Q: The target is a bacterial LpdD-like chaperone-like domain-containing protein, possibly just one domain of it.

Target sequence: MKEYHTIIAENSKYQIELKAFCCDTDYSVTICGGTHYHVGAVAFGYAKMETDNLPGHKATVSVICGFGHRDDEVARWAARYLATELKCNVSVTAGVHIGNASHDELNVLMENCREACRKLVLQISDEKSKLS

Starting nanobody: QVQLQESGGGLVQAGGSLRLSCTASGRIEIIYAMGWFRQAPGKEREFVATVLWRVSFTDYADSVKGRFTISRDNAKNTVYLQMNSLKPEDTAVYYCAAAYNAPDSKEEKYDYWGQGTQVTVSS

Predicted structure:
């Protein structure tokens, strides 16, 4: 399986590491970060209407939550975003933690999760352009 | 590929103010953070300030805290460095830089650089 890897804010407490495996047209994605890697939530993004041209249409998402404080939010957002942008099915495992994080620290961490997902979409898009 | 263009440098008296601008063009969607570095004659290039592009986070070198403010205007793809209470020690070429995924006080973490703009602070 083809693999993708990106790290945002490496060597800081805001570090987010993303790994993804290409399952033909679909992707299996893991997002961990902060000061303690773990598994807190899993989400499945389903590309409901691959030919839908309606602006703003979003993929359908199912989430299974463990005990993570923000992991269900990360998994849900990433699964919806990736399935929507890639027009495919996506599984997302999320485990992101900073002990005793302030509101501002959590905002940075959450944005880094979004950035990791954007970088994944860009990597995949760039590869497809080269093959065309 | 990202291109950075600085402006706003010049000559100013000690205690004065200047505002530097840096406009990004090209594949701006890949920008994670933008920052400013400076290099005085005979010295290593040093960190000044950084800002994350999509979230409210800034960091500053100790030597400029309280005097310099970094800000951004995402609609114009531009970052600013407001420099107040300027000292002769602030005289340097100021460089704008952009990072793909890892902003830091270390210049090696920045992937794209401008050509630099001269700031001269007279006594």
């Amino acid at each position: 399986m083809k693999e993708y890897h990106t790290i945002i804010a490496e060597n800081s407490k805001y570090q987010i590491e993303l790994k993804a495996f290409c399952c033909d047209t679909d992707y299996s994605v893991t997002i961990c970060g902060g000061t303690h890697y773990h598994v807190g939530a899993v989400a499945f993004g389903y590309a409901k209407m691959e030919t839908d041209n309606l602006p703003g249409h979003k993929a359908t998402v199912s989430v299974i939550c463990g005990f993570g404080h923000r992991d269900d939010e990360v998994a849900r957002w990433a699964a919806r975003y990736l399935a929507t942008e890639l027009k495919c099915n996506v599984s997302v495992t999320a485990g992101v933690h900073i002990g005793n994080a302030s509101h501002d620290e959590l905002n940075v961490l959450m944005e880094n999760c979004r950035e990791a997902c954007r970088k994944l979409v860009l990597q995949i898009s760039d590869e497809k352009s080269k093959l065309s | 590929q990202v291109q950075l263009q600085e402006s706003g440098g010049g000559l100013v008296q000690a205690g004065g103010s200047l505002r530097l601008s840096c406009t990004a063009s090209g594949r701006i969607e890949i920008i994670y953070a933008m920052g400013w570095f400076r290099q005085a004659p005979g010295k290593e290039r040093e960190f000044v300030a950084t800002v994350l592009w999509r979230v409210s986070f800034t960091d500053y070198a100790d030597s400029v805290k309280g005097r310099f403010t970094i800000s951004r205007d995402n609609a114009k793809n531009t970052v600013y460095l407001q420099m107040n209470s300027l000292k002769p020690e602030d005289t340097a070429v100021y460089y704008c830089a952009a990072a793909y995924n890892a902003p830091d006080s270390k210049e090696e973490k920045y992937d794209y650089w401008g050509q630099g703009t001269q700031v001269t602070v007279s006594s």

Where does the nanobody sit?

A: Along the target's helix from Asn107 to Asp126, and against a nearby strand and loop at Ile7, Ile8 and Ala9. Numbering is sequential along each chain, not by an antibody scheme. All structures and binding changes here are computed predictions, not observations.

Q: Each candidate mutates the parent sequence, meaning the best nanobody so far. Ile28, in CDR1, has no stable contact with the target. Verdict on Ile28 to Thr?

A: Predicted neutral, so the parent stays. Thr28 makes no lasting contact either, which probably explains the indifference.

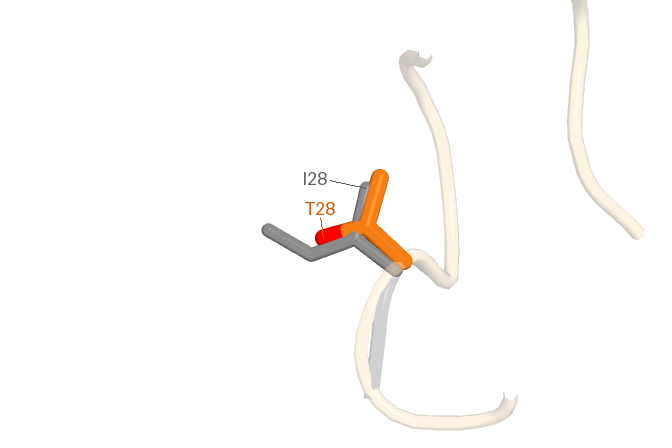
Ile28 to Thr, with no target residue near enough to draw; close-ups show old side chains in gray, new ones in orange and target residues in blue. In every panel, a dashed line is a polar contact in that particular model; the text follows the consensus of the predictions, so the two can differ.

Q: Arg27 forms a salt bridge with target Asp126, Ile30 hydrogen-bonds through its backbone to target Lys119, and Phe57 in CDR2 rests on target Val108. How would Arg27 to Lys, Ile30 to Ala and Phe57 to Trp change the interaction?

A: They are predicted to weaken it greatly. All three keep those contacts, but the nanobody's Asn101 loses its hydrogen bond to target Ile7's backbone. That may contribute, though no single mutation can be blamed.

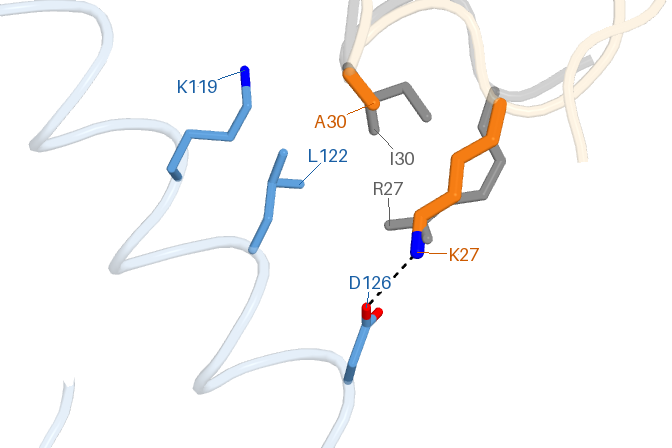
Ile30 to Ala and Arg27 to Lys, with target Lys119, Leu122 and Asp126.

Q: In CDR3, Asn101 also packs against target Ile8 and pairs backbones with Ala9, while Ala102 grazes target Ala9 and Glu10. Would Phe57 to Met, Asn101 to Asp and Ala102 to Pro outcompete the parent?

A: No, that candidate is predicted to lose badly, with no reliable pose. Aspartate's side chain cannot donate a hydrogen bond as asparagine's does, and proline restricts the backbone; either could disturb the fit.

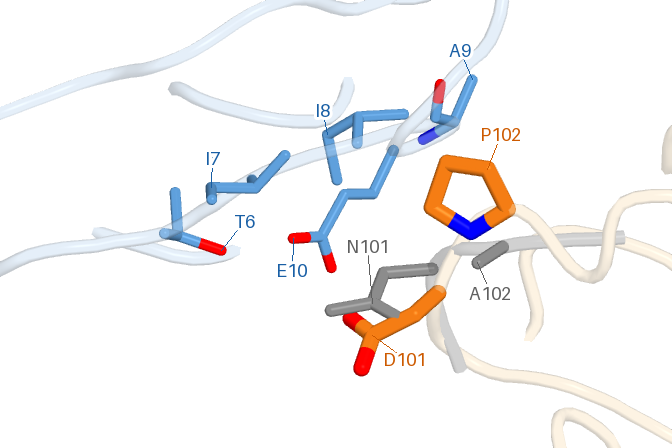
Asn101 to Asp and Ala102 to Pro, overlaid on the parent's pose, with target residues Thr6 through Glu10.

Q: Ser56 has no stable target contact, Phe57 rests on Val108, and Ala102 skims the target's loop. Is Ser56 to Asp, Phe57 to His and Ala102 to Thr better, worse or the same?

A: Better, by prediction, and it becomes the parent. His57 touches target Tyr14 as well as Val108. Thr102 packs against target Ala9 and Glu10 and hydrogen-bonds to Glu10's backbone, while Asp56 stays uninvolved. The broader contact may help, but the mutations' shares are unknown.

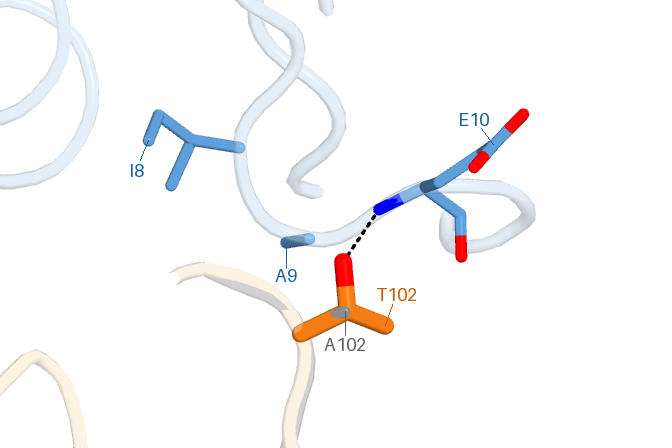
Ala102 to Thr, with target Ile8, Ala9 and Glu10.

Q: Ala99 has no stable target contact, Tyr100 meets target Lys119 through packing and a backbone hydrogen bond, and Thr102 lies on the target's loop. True or false: Ala99 to Arg, Tyr100 to Asp and Thr102 to Ala would boost affinity.

A: False; predicted affinity falls sharply, and no pose is convincing. Losing a ring while adding two charges may disrupt CDR3.

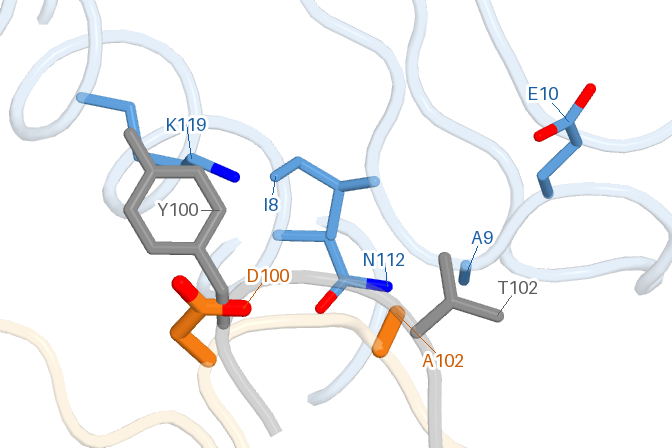
Thr102 to Ala and Tyr100 to Asp, with target Ala9, Glu10 and Lys119.

Q: Pro103, in CDR3, makes no lasting target contact. Verdict on Pro103 to Phe?

A: Predicted beneficial, and it is carried forward. The contacts don't explain why: Phe103 has no stable target partner, Thr102 loses its Ala9 packing and Glu10 hydrogen bond, and the nanobody's Val55 leaves target Asn107. Removing proline might let the loop settle differently.

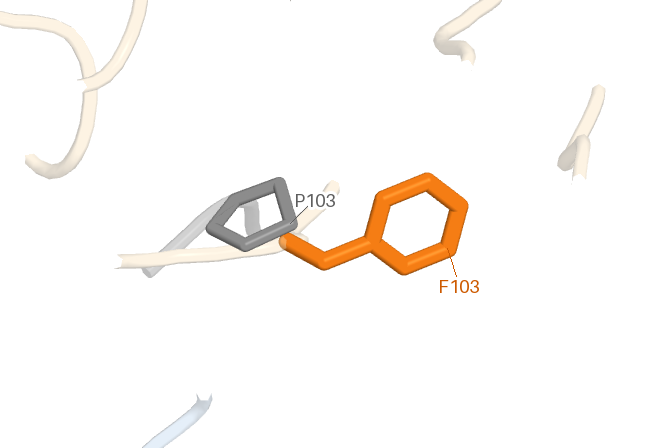
Pro103 to Phe, with no target residue near enough to draw.

Q: Tyr32, in CDR1, packs against target Ile8, Asn112 and Glu115 and hydrogen-bonds to Asn112. In CDR2, Leu52 brushes target Val108, while Arg54 forms a salt bridge with Glu115 and lies against Glu111 and the like-charged Arg118. What would Tyr32 to Trp, Leu52 to Phe and Arg54 to Asn do?

A: They would greatly weaken predicted binding, leaving no dependable pose. Larger rings may crowd the helix, and asparagine cannot form the salt bridge.

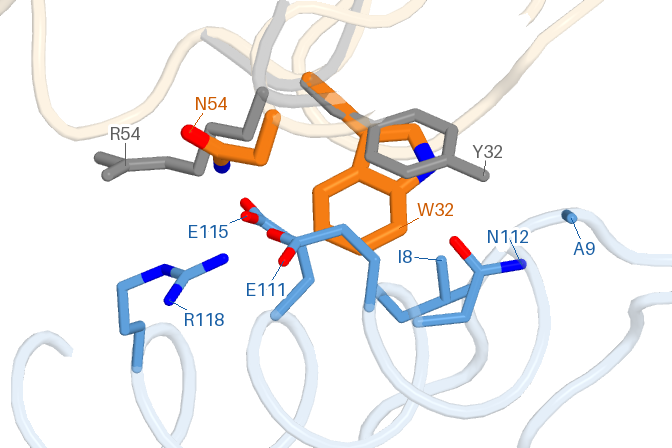
Tyr32 to Trp and Arg54 to Asn, overlaid on the parent's pose, with target Ile8, Asn112, Glu115 and Arg118.

Q: Asn101 holds target Ile7, Ile8 and Ala9. Would Asn101 to Glu outcompete the parent?

A: No, it is predicted to lose. Only the backbone pairing with Ala9 survives. Glutamate is longer and lacks a side-chain donor, so it probably suits the Ile7 backbone poorly.

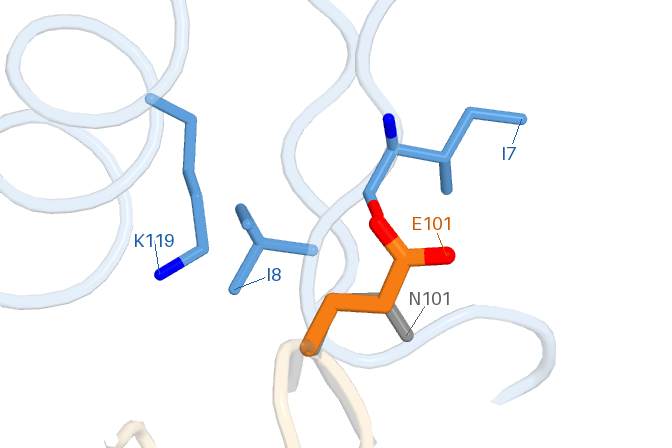
Asn101 to Glu, with target Ile7, Ile8 and Lys119.

Q: Arg27 and Arg54 pair with target Asp126 and Glu115, and Tyr32 spans the target's strand and helix. Is Arg27 to Lys, Tyr32 to Ser and Arg54 to Leu better, worse or the same?

A: Far worse in the prediction, with no trustworthy pose. Serine may leave a gap, and leucine offers the target's glutamates no opposite charge.

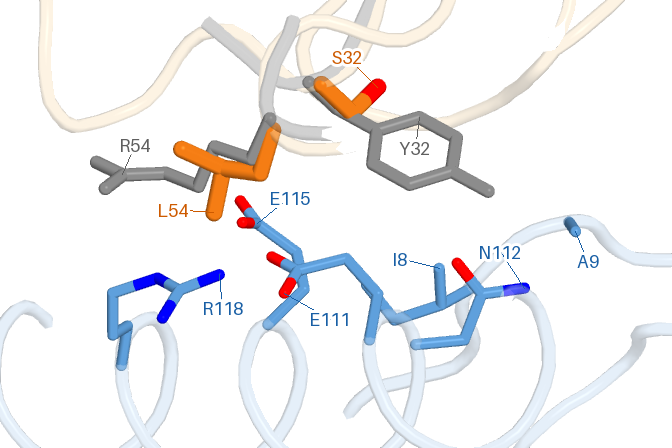
Tyr32 to Ser and Arg54 to Leu, overlaid on the parent's pose, with target Ile8, Asn112, Glu115 and Arg118.

Q: Ile30 hydrogen-bonds to target Lys119. True or false: Ile30 to Val would boost affinity.

A: False; predicted affinity stays about level, and the parent stands. Val30 keeps the bond, presumably because it comes from the backbone.

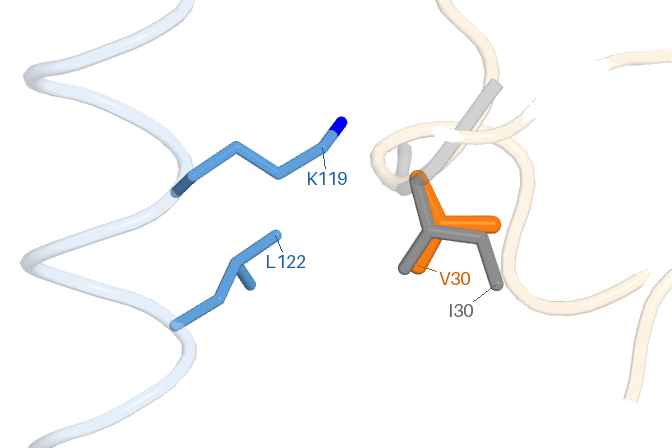
Ile30 to Val, with target Lys119 and Leu122.

Q: Both Arg27 and Arg54 form salt bridges to the target's helix, and Asn101 holds its strand. Verdict on Arg27 to Lys, Arg54 to Trp and Asn101 to Val?

A: Predicted to be strongly detrimental, with the placement uncertain. Tryptophan lacks the charge and valine the amide, so polar anchors on both helix and strand are probably lost.

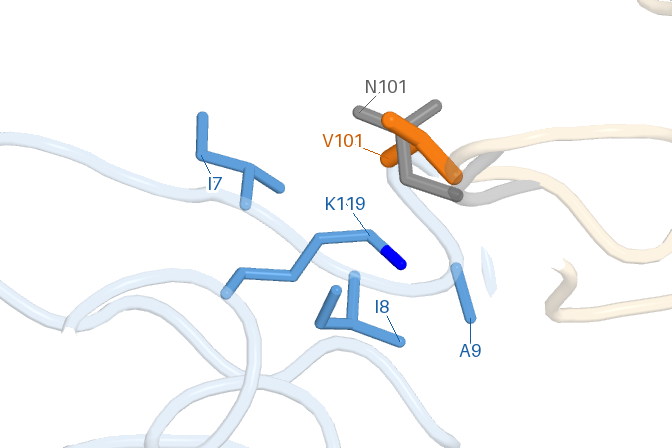
Asn101 to Val, overlaid on the parent's pose, with target Ile7, Ile8, Ala9 and Lys119.

Q: Trp53, in CDR2, has no stable target contact, Tyr100 lies against target Lys119, and Asn101 meets the strand. How would Trp53 to Arg, Tyr100 to Asp and Asn101 to Ser change the interaction?

A: They are expected to weaken it. Arg53 finds no partner, Asp100 and Ser101 keep only their backbone bonds, and Arg54 loses its salt bridge to target Glu115. The shorter side chains likely give up useful packing.

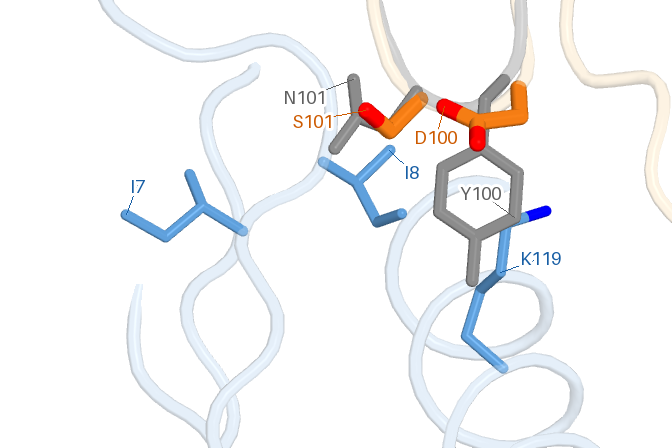
Asn101 to Ser and Tyr100 to Asp, with target Ile7, Ile8 and Lys119.

Q: Tyr32 touches target Ile8, Asn112 and Glu115. Would Tyr32 to Gln outcompete the parent?

A: No, it is predicted to lose heavily. This mutation alone leaves no reliable pose. Glutamine can hydrogen-bond, so the missing ring is the likelier problem.

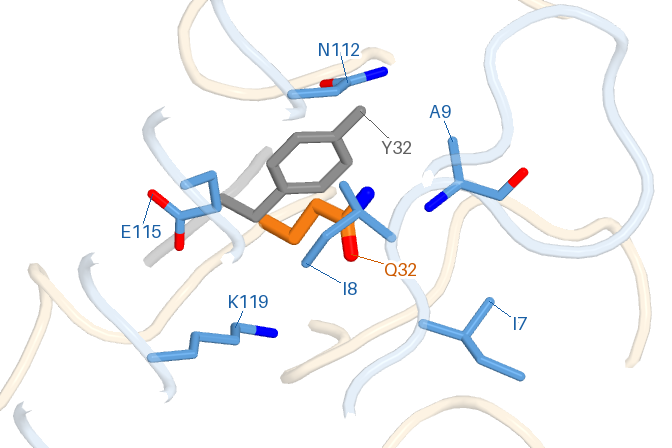
Tyr32 to Gln, with target Ile8, Asn112 and Glu115.

Q: Asn101 hydrogen-bonds to target Ile7 and Ala9 and leans on Ile8. Is Asn101 to Gly better, worse or the same?

A: Predicted worse. Glycine keeps just the Ala9 backbone pairing, as glutamate and serine do. Longer and shorter replacements both fall short, suggesting that asparagine's particular reach and amide matter.

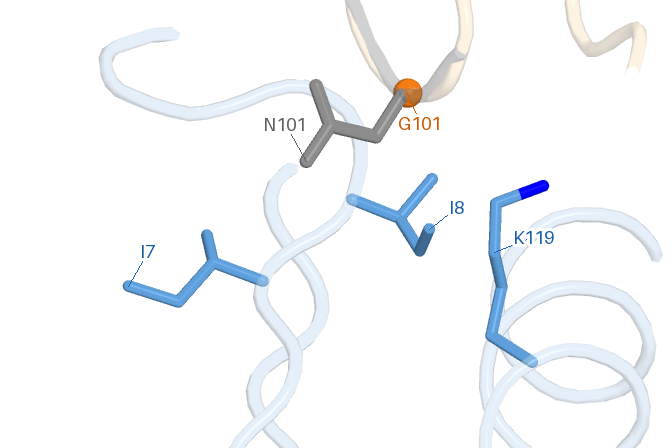
Asn101 to Gly, with target Ile7, Ile8 and Lys119.

Q: Ile30 bonds to target Lys119, Tyr32 to Asn112, and Arg54 to Glu115. True or false: Ile30 to Trp, Tyr32 to Leu and Arg54 to Lys would boost affinity.

A: False; computed affinity drops steeply, and no clear pose emerges. Lysine preserves the charge, but leucine lacks tyrosine's ring and hydroxyl, and tryptophan adds bulk. Their effects cannot be separated.

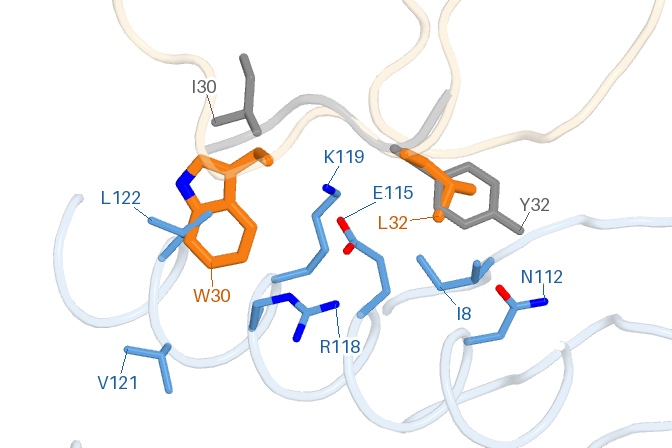
Tyr32 to Leu and Ile30 to Trp, overlaid on the parent's pose, with target Ile8, Asn112, Lys119 and Leu122.

Q: Tyr32 both packs against and hydrogen-bonds to target Asn112. Verdict on Tyr32 to His?

A: Predicted detrimental, though less so than glutamine. His32 keeps that bond and the contacts with target Ile8 and Glu115, but no longer packs against Asn112. The nanobody's His57 also leaves target Tyr14 and gains a hydrogen bond to target Asp104. A smaller polar ring seems only a partial substitute.

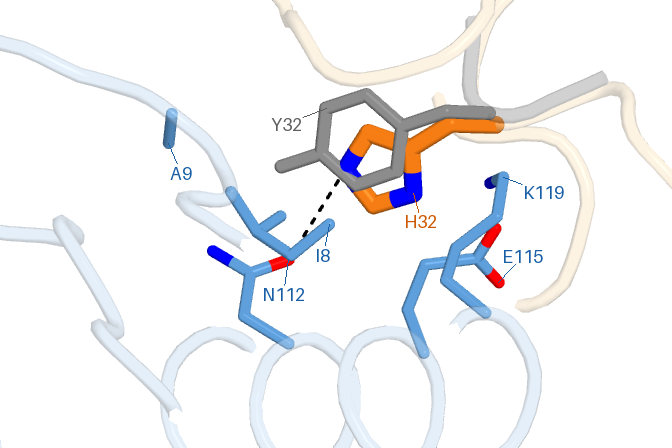
Tyr32 to His, with target Ile8, Asn112 and Glu115.

Q: Arg27 pairs with target Asp126, Ile30 bonds to Lys119, and Leu52 brushes Val108. How would Arg27 to Phe, Ile30 to Val and Leu52 to Val change the interaction?

A: They are predicted to weaken it greatly. Phe27 only grazes target Leu122, Val30 keeps its bond, and Val52 loses touch. Since Val30 alone is neutral, the lost salt bridge is a plausible cause, though position 52 may contribute.

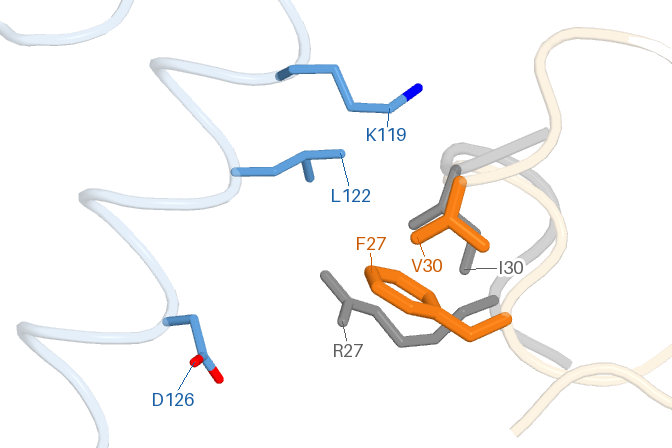
Ile30 to Val and Arg27 to Phe, with target Lys119, Leu122 and Asp126.

Q: Tyr32 and Arg54 both meet target Glu115, and Val55 rests on target Glu111. Would Tyr32 to Asn, Arg54 to Asp and Val55 to His outcompete the parent?

A: No, that candidate is predicted to lose by a wide margin, without a credible pose. The ring at 32 is gone, and Asp54 would probably be repelled by those glutamates.

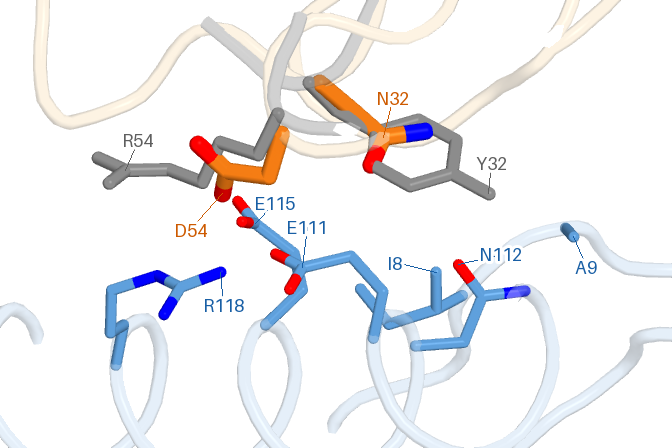
Tyr32 to Asn and Arg54 to Asp, overlaid on the parent's pose, with target Asn112, Glu111 and Glu115.

Q: Which design comes out best?

A: The one carrying Ser56 to Asp, Phe57 to His, Ala102 to Thr and Pro103 to Phe. It is predicted to bind far better than the start, with a confidently modelled interface.

Final nanobody: QVQLQESGGGLVQAGGSLRLSCTASGRIEIIYAMGWFRQAPGKEREFVATVLWRVDHTDYADSVKGRFTISRDNAKNTVYLQMNSLKPEDTAVYYCAAAYNTFDSKEEKYDYWGQGTQVTVSS

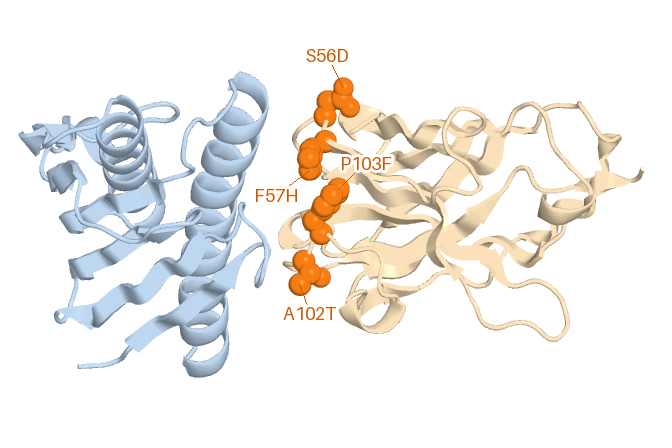
The whole final complex, with the target pale blue, the nanobody pale orange and side chains that differ from the start as orange spheres.

Q: What does this target want from a binder?

A: The predictions most clearly favor Tyr32, a polar aromatic spanning target Ile8, Asn112 and Glu115, and Asn101, a short amide reaching target Ile7's backbone. They also favor keeping Arg27 opposite target Asp126, Arg54 opposite Glu115 and Tyr100 against Lys119, although these change only in combinations.

The favored design rests Val55 on target Glu111 and His57 on Tyr14 and Val108. Phe103 beats proline without a stable target contact, while position 28 tolerates threonine and position 30 valine. The changes to avoid are shrinking or removing the ring at 32, replacing the amide at 101 and, less certainly, giving up the positive charges that face the helix's acidic residues.